The target was a HAD family hydrolase from Pediococcus.

Target sequence: MTKYKVALFDLDNTLLKTEDASVAALTYALNQDGVEVTPQAIVELMGLPGIDMARELGSSNPAKTIDIFNERINQEVDLIKEYDGIDEMFAGLRELGIEYGIVTSKLRRVFDDEMRSFPKIRAIEKVVLSDDTKKHKPHADPIEFGMQKYFPKLNRADVIYVGDSLFDMQSAHAAGVDFANAGWGAIPANDFSEAEYILKTPTDLLEIVK

Starting antibody Fv: VH: QVQLQESGPGLVKPSETLSLTCTVSGFSIPYADLHWVRQAPGKGLEWLGVIDRAGKTHYNTPFTSRLTISVDTSKNQFSLKLSSVTAADTAVYYCARELFQALRHWGQGTLVTVSS VL: EIVLTQSPDFQSVTPKEKVTITCRASQSVRNQLHWYQQKPDQSPKLLIKHAKYLLSGIPSRFSGSGSGTDFTLTINSLEAEDAATYYCQQNRRKPWTFGQGTKLEIK

Folding the sequences together gives this model.
């Protein structure tokens, strides 16, 4: 008998290492607006919705900047890597009978384009995207939507959310769901001491959920 | 660009209510915790309180009975009210935005003098 | 309430010198200690968060170290523009608190 019945995952910097691709694509998109930024300035804002990142970095037209970013990120796919241990983690979850899904801030179009390069992740059917809710992380809405749609009979105590950012933790806690920090993708400057778990590697999750 | 700007009366009489507004731009209030900090002339910084993104408030202990912080997302504003003021409440008042666990962005500050 | 005590309260310094400012917490704040610079008639400016992480746009001559109760801000080669008051601040527990400040002046 397992402690959790469902594991929900953030995508960026949790299942896929996307920081380098995101920095490259957003730098390009901001340069099209005449805005120069350092990689450090972009990384400091990671976790915010993309449009808010663009606005805070000084874009005169954040919506246009994010359209350019979303188109450009697909050209940076060679910078996106799966983390070591993710395949073992999913195999272990299947052995334990634990279901899993994705809750991400990506739009449908961006997700569909990127996942062409990552067929194992694309095969995950239970996905919540930015398009699915009005409110986004750090609000509870994305996680609550996923639970209502895919797991309507489970209690919140049966679910764990795995993510790399402060907004992921805050969203999980707003939804009344336990949070495990994906330490392999987390920004070292952020404090996750309020997380129920801090994981060093993806397979550490298997010890938590037993 | 992220900006915060305090506004309100620069002079308040003793026993009255000090009322300030912080107008924000460049970020969405639902994604930030919003703080008030003050600095008496020639003195250090004093944290007054915060309103979080869910609307929950926490006030510094000396102010729990006198301080109210509120938000109006439709106007991109949040406010401070401090009742029953005395000369000891004369200070520069700053609004500040917490981003990722630190006070990243600050307003210019506004001096409020409590005098009859 | 967590009290932060800075040392020194005041220091008159020569350009190019190394400057060290300390902050001691009355109980552990782990790494939840931040440094701000406040120039005369200006708002505080965040320099370093979580003890050692320098914000973008802050000169590399600034650095921070420490954990638990003892923290240090270092300016490795002071420049005239660094004349300011420096504050440490903790967010480990509410109420959030600041140190009393350290004023640096140029000789």
């Amino acid at each position: 008998m397992t402690k959790y019945k469902v594991a929900l995952f953030d995508l960026d910097n949790t299942l896929l290492k996307t920081e380098d691709a995101s920095v490259a694509a957003l730098t390009y998109a901001l340069n099209q607006d005449g805005v120069e930024v350092t990689p450090q300035a972009i990384v400091e804002l990671m976790g915010l919705p993309g449009i808010d990142m663009a606005r805070e970095l000084g874009s005169s037209n954040p919506a246009k900047t994010i359209d350019i970013f979303n188109e450009r990120i697909n050209q940076e796919v060679d910078l996106i890597k799966e983390y070591d241990g993710i395949d073992e983690m999913f195999a272990g979850l299947r052995e334990l009978g634990i279901e899993y899904g994705i809750v991400t801030s990506k739009l449908r179009r961006v997700f569909d384009d990127e996942m062409r390069s990552f067929p194992k992740i694309r095969a995950i059917e239970k996905v919540v995207l930015s398009d699915d809710t009005k409110k986004h992380k750090p609000h509870a809405d994305p996680i609550e939507f996923g639970m209502q749609k895919y797991f309507p009979k489970l209690n919140r105590a049966d679910v764990i959310y795995v993510g790399d950012s402060l907004f992921d933790m805050q969203s999980a806690h707003a939804a009344g769901v336990d949070f495990a920090n994906a330490g392999w993708g987390a920004i070292p400057a952020n404090d996750f001491s309020e997380a129920e778990y801090i994981l060093k590697t993806p397979t550490d999750l298997l010890e938590i959920v037993k | 660009q992220v900006q915060l700007q305090e506004s309100g009366p620069g002079l308040v009489k003793p026993s009255e209510t000090l009322s300030l507004t912080c107008t924000v731009s460049g970020f969405s209030i639902p994604y930030a915790d919003l703080h008030w900090v003050r600095q008496a002339p020639g003195k250090g910084l004093e944290w007054l309180g915060v309103i979080d993104r869910a609307g929950k408030t926490h006030y510094n202990t000396p102010f729990t009975s006198r301080l109210t912080i509120s938000v109006d997302t439709s106007k991109n504003q949040f406010s401070l009210k401090l009742s029953s003021v005395t000369a000891a409440d004369t200070a520069v008042y700053y609004c500040a935005r917490e981003l990722f666990q630190a006070l990243r962005h600050w307003g210019q500050g506004t001096l409020v003098t409590v005098s009859s | 309430e967590i009290v932060l005590t800075q040392s020194p309260d005041f220091q008159s310094v020569t350009p190019k010198e190394k400057v060290t400012i300390t902050c001691r917490a009355s109980q552990s704040v782990r790494n939840q200690l931040h440094w701000y610079q406040q120039k005369p008639d200006q708002s505080p400016k965040l320099l370093i968060k979580h003890a050692k992480y320098l914000l973008s746009g802050i000169p590399s001559r600034f650095s921070g170290s420490g954990s638990g109760t003892d923290f240090t801000l270092t300016i490795n080669s002071l420049e005239a523009e660094d004349a300011a008051t420096y504050y440490c601040q903790q967010n480990r527990r509410k109420p959030w608190t600041f140190g009393q400040g350290t004023k640096l002046e140029i000789k």

Nothing was measured in the lab; every structure and every effect described here came from a prediction.

The first trial made VH R53F in CDR-H2 (numbering runs sequentially along each chain), which was predicted to be severely damaging. The arginine had rested against target P138 and hydrogen-bonded to Q170. Phenylalanine cannot make that bond, but the variant could not be placed reliably on the target, so the cause remained uncertain.

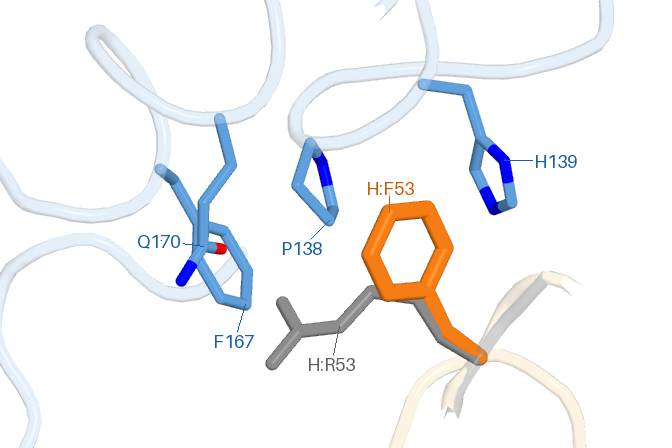
VH R53F laid onto the earlier pose near target P138, H139, F167 and Q170, with the old side chain gray, the new one orange and target residues blue. Only one of the repeated predictions is pictured each time, with dashes for its possible hydrogen bonds; the discussion ignores those that don't recur across predictions.

The second trial paired VH R53F with VH P30D in CDR-H1 and came out far ahead in the prediction. VH D30 kept the proline's backbone hydrogen bond to target H139, while VH F53 lay across target P138, H139, Q170 and A174. VH H105 also gained a hydrogen bond to target E56. Replacing the rigid proline may have let the loops seat the ring, although P30D was never tested alone. This variant became the parent sequence.

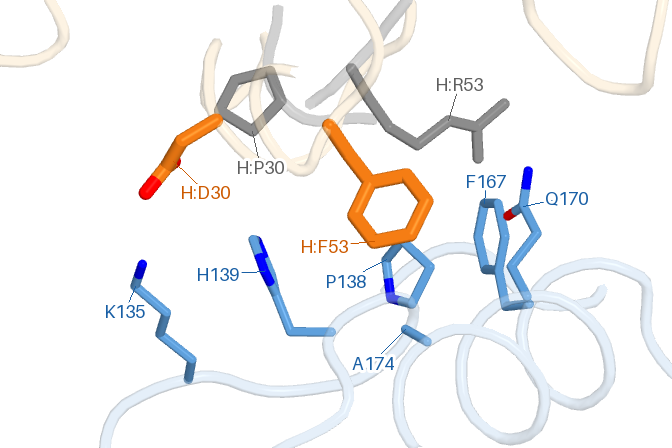
VH P30D and R53F with target K135, P138, H139, Q170 and A174.

VH D30Q with Y31Q, both in CDR-H1, was strongly disfavored by the calculation. The tyrosine had covered the target loop from H136 to H139 and bonded to the H136 backbone. Losing that broad ring was a plausible cost, but no dependable pose emerged, and the two substitutions could not be separated.

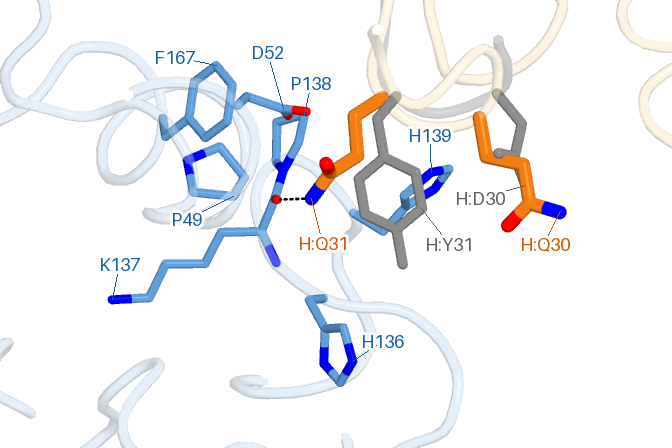
VH D30Q and Y31Q beside target H136, K137, P138 and H139.

VH F100L in CDR-H3 with VL Q32S in CDR-L1 was predicted to be tolerated, without gain. VH F100 had touched target E44, L45, M46, L48, L166 and F167, whereas leucine reached only L45. The VL serine hydrogen-bonded to target D191, where glutamine had merely packed, perhaps offsetting this loss and others at VL K49 and S56. The pair was not kept.

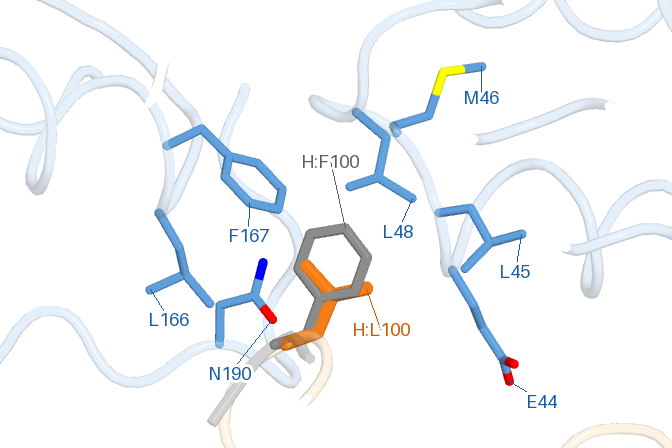
VH F100L among target E44, L45, M46, L48, L166 and F167.

VH F100I alone was expected to be a weaker binder. Isoleucine retained only target L48 and F167, suggesting that a short, branched side chain covered this largely hydrophobic patch poorly. VL contacts shifted too, with R30 and N31 engaging the target while K49 and H50 lost hydrogen bonds.

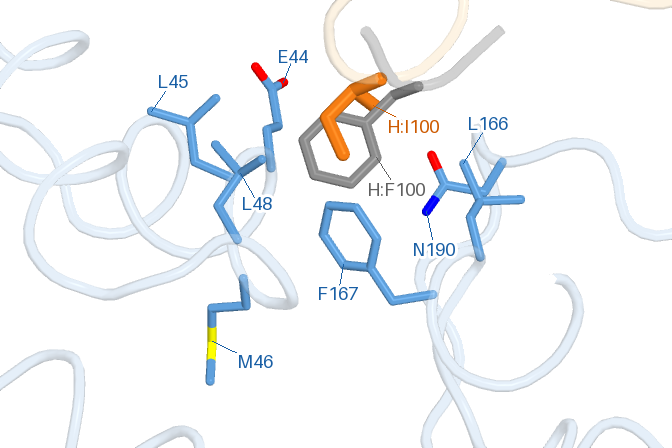
VH F100I with target L45, L48, L166 and F167.

The next trial combined VH G26E in CDR-H1 with VL Q32S and was predicted to be advantageous. Glycine had only grazed target R55; glutamate lay against it, forming a salt bridge and a backbone hydrogen bond. VH D30 also gained a salt bridge to target K135, while VL S32 now scarcely reached target D191. Charge pairing seemed the likelier explanation, though neither substitution was isolated. Both entered the parent sequence.

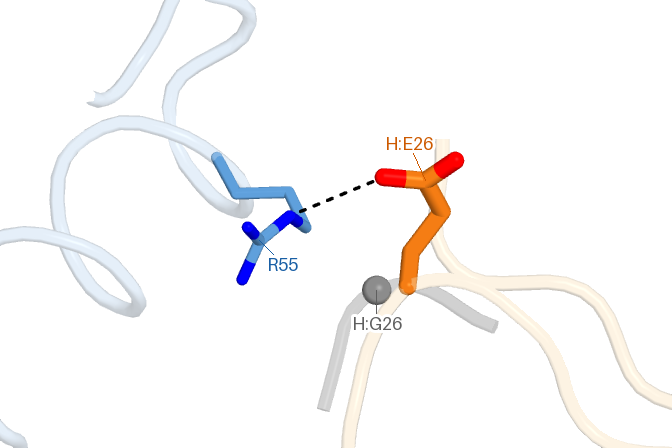
VH G26E beside target R55.

VL R30H in CDR-L1 came out level in the prediction and was not retained. Arginine had only brushed target S193, and histidine found no lasting partner, as suited a peripheral position. Elsewhere, new hydrogen bonds appeared to balance lost contacts.

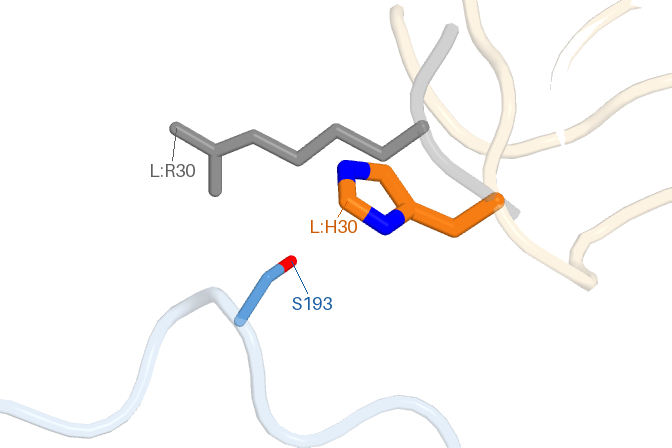
VL R30H near target S193.

The calculation disfavored VH Y31F. Tyrosine had bonded to the backbone of target H136 and packed against H136 and H139, but phenylalanine contacted P138 instead. The salt bridges from VH E26 and D30 also disappeared, so the hydroxyl may have helped position the ring and the surrounding loop.

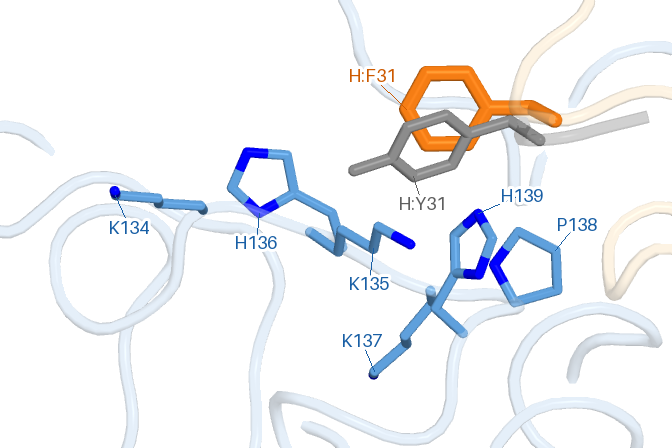
VH Y31F along the target loop from K134 to H139.

VH Y31R with D33E, also in CDR-H1, was predicted to be tolerated. Arginine gave up the tyrosine's contacts but formed a salt bridge with target D52 and leaned on target P138. Either acid at VH 33 hardly touched target Q170. The new charge pair may have compensated for contacts lost by VH E26 and D30, and the parent sequence stayed unchanged.

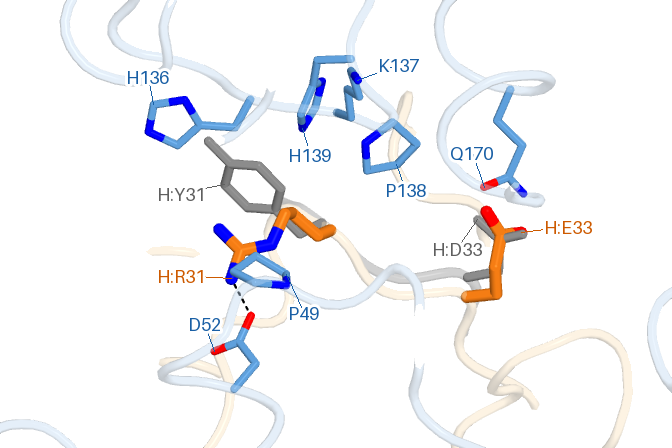
VH Y31R and D33E with target D52, H136, P138, H139 and Q170.

VH Q101H in CDR-H3 with VL L55H in CDR-L2 came out far behind in the prediction. The glutamine had packed against target L166 and D191 and bonded to the D191 backbone, whereas the leucine had only skimmed target E44. Glutamine had more to lose, but there was no trustworthy pose to show what either histidine did.

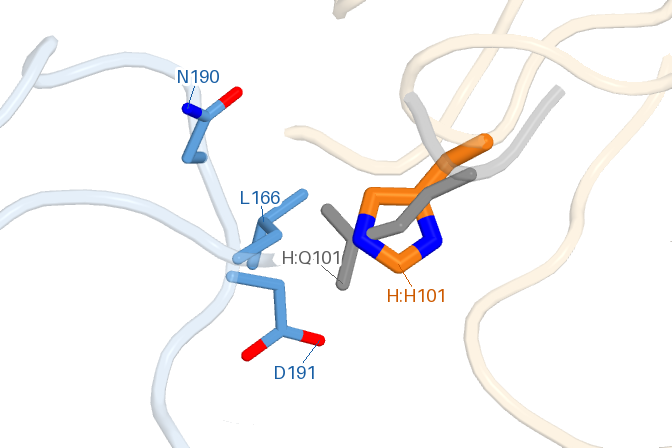
VH Q101H near target L166, N190 and D191.

VL S32D with VL L54H in CDR-L2 was predicted to be very damaging. Serine had sat at the fringe of target D191, and leucine had made a backbone hydrogen bond to target Q40. An aspartate there might repel D191, but with two changes and no reliable complex, that remained a guess.

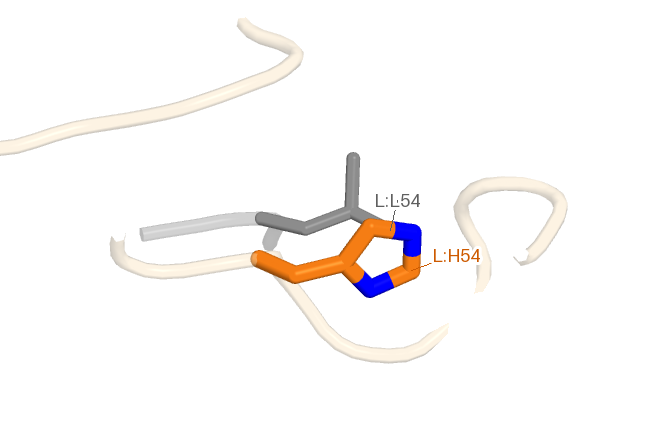
VL L54H, with no target residue close enough to be drawn.

VH Q101H by itself was expected to be a much weaker binder. It too gave no convincing pose, showing that this substitution could produce a large loss without VL L55H. The stiffer histidine probably could not reproduce glutamine's fit against target L166 and the D191 backbone.

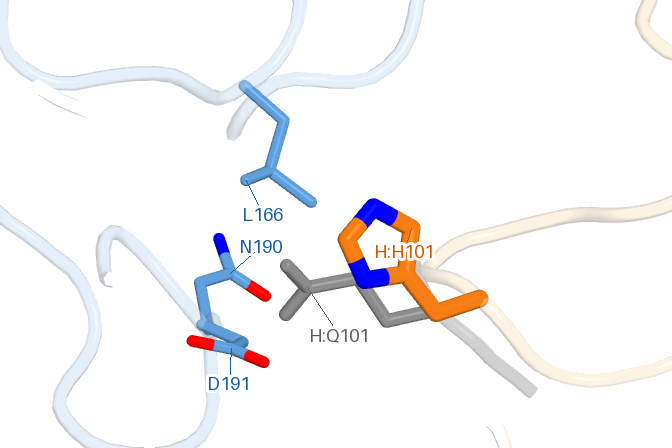
VH Q101H with target L166, N190 and D191.

VL S56F in CDR-L2 was neither favored nor disfavored by the calculation. Serine had touched target A41 and made a backbone hydrogen bond to E44; phenylalanine lay against target V37, A41 and L57. The extra hydrophobic contact may have been canceled by losses at VH F100 and VL K49, and the substitution was left out.

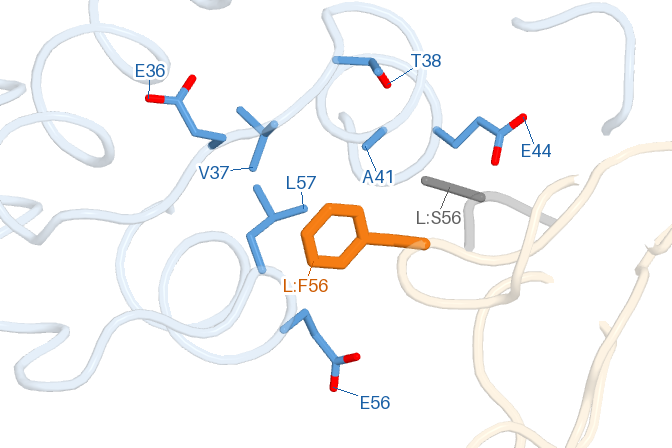
VL S56F among target V37, A41, E44 and L57.

VH F100Y with R104Y, both in CDR-H3, fell far behind in the prediction. The first added a hydroxyl where phenylalanine had met target L45, L48, L166 and F167, and the second removed the charge that paired with target E56. Either could have been costly, and the modelled complex was too uncertain to distinguish them.

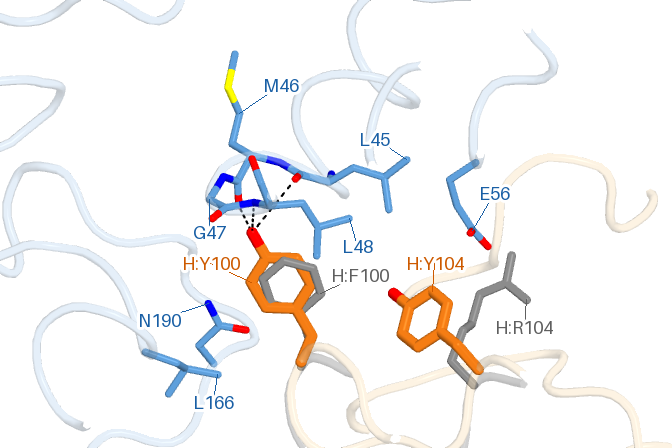
VH F100Y and R104Y with target L45, L48, E56 and L166.

VH D30N was predicted to be damaging. Asparagine preserved the backbone hydrogen bond to target H139 but lost the salt bridge to target K135. Because the two side chains are almost the same shape, the negative charge appeared to matter in this parent sequence.

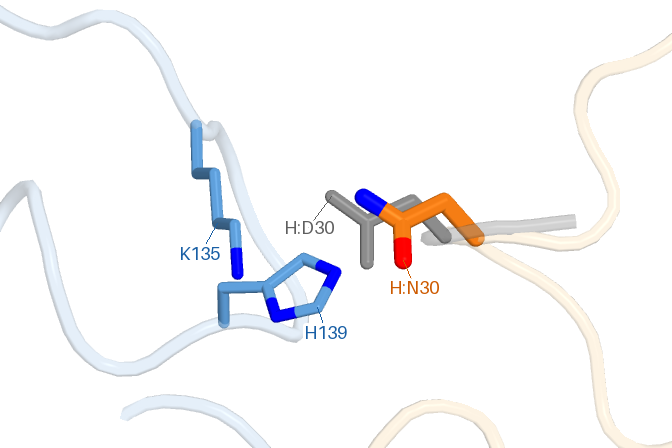
VH D30N beside target K135 and H139.

VH A32F in CDR-H1 was favored by the calculation. Alanine had made no persistent contact, whereas phenylalanine reached target L48 and F167, on the patch already used by VH F100. That residue added contacts with target M46 and G47, and VH Y31 regained target P138. Fuller hydrophobic packing apparently outweighed the loss of some polar contacts, including the salt bridge from VH D30 to target K135. The substitution was kept.

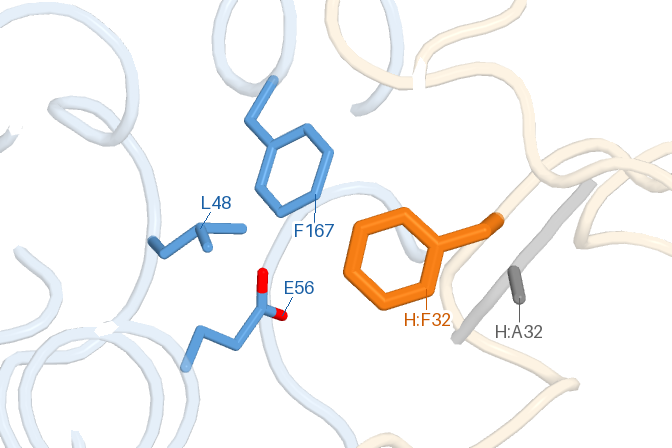
VH A32F with target L48, E56 and F167.

The best design overall carried VH G26E, P30D, A32F and R53F with VL Q32S, and came out far ahead of the start in the prediction, with a confidently modelled interface.

Its sequence was: VH: QVQLQESGPGLVKPSETLSLTCTVSEFSIDYFDLHWVRQAPGKGLEWLGVIDFAGKTHYNTPFTSRLTISVDTSKNQFSLKLSSVTAADTAVYYCARELFQALRHWGQGTLVTVSS VL: EIVLTQSPDFQSVTPKEKVTITCRASQSVRNSLHWYQQKPDQSPKLLIKHAKYLLSGIPSRFSGSGSGTDFTLTINSLEAEDAATYYCQQNRRKPWTFGQGTKLEIK

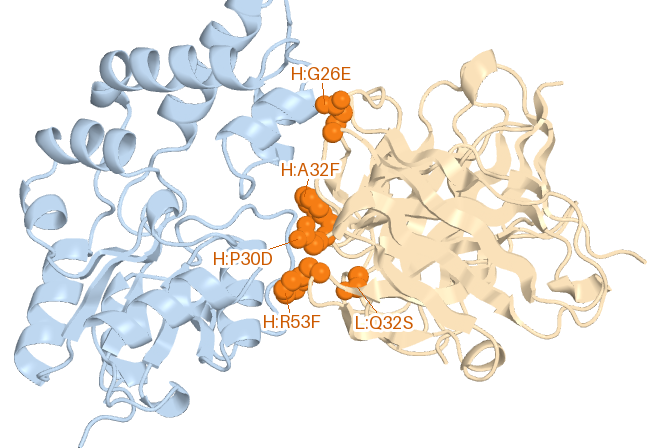
The whole final complex, with the target pale blue, the binder pale orange and side chains that differ from the start as orange spheres.

Against this target, the predictions favored phenylalanines at VH 32 and 100, sharing the hydrophobic patch around target L48 and F167. On the target's H136 to H139 loop they favored VH Y31, which could both pack and hydrogen-bond, and VH F53, provided that VH P30 had been replaced, preferably by aspartate. VH Q101 suited the backbone of target D191. Around this core, complementary charges placed VH E26 near target R55 and VH R97 against target E56, while VL K49, H50 and Y53 held the target's P188 to D191 loop.

The calculation disfavored histidine at VH 101, isoleucine at VH 100, phenylalanine at VH 31 and asparagine at VH 30. Glutamines at VH 30 and 31, tyrosines at VH 100 and 104, and VL D32 with H54 were disfavored as pairs. VL 30 and 56 appeared more permissive, though the substitutions tried there brought no predicted gain.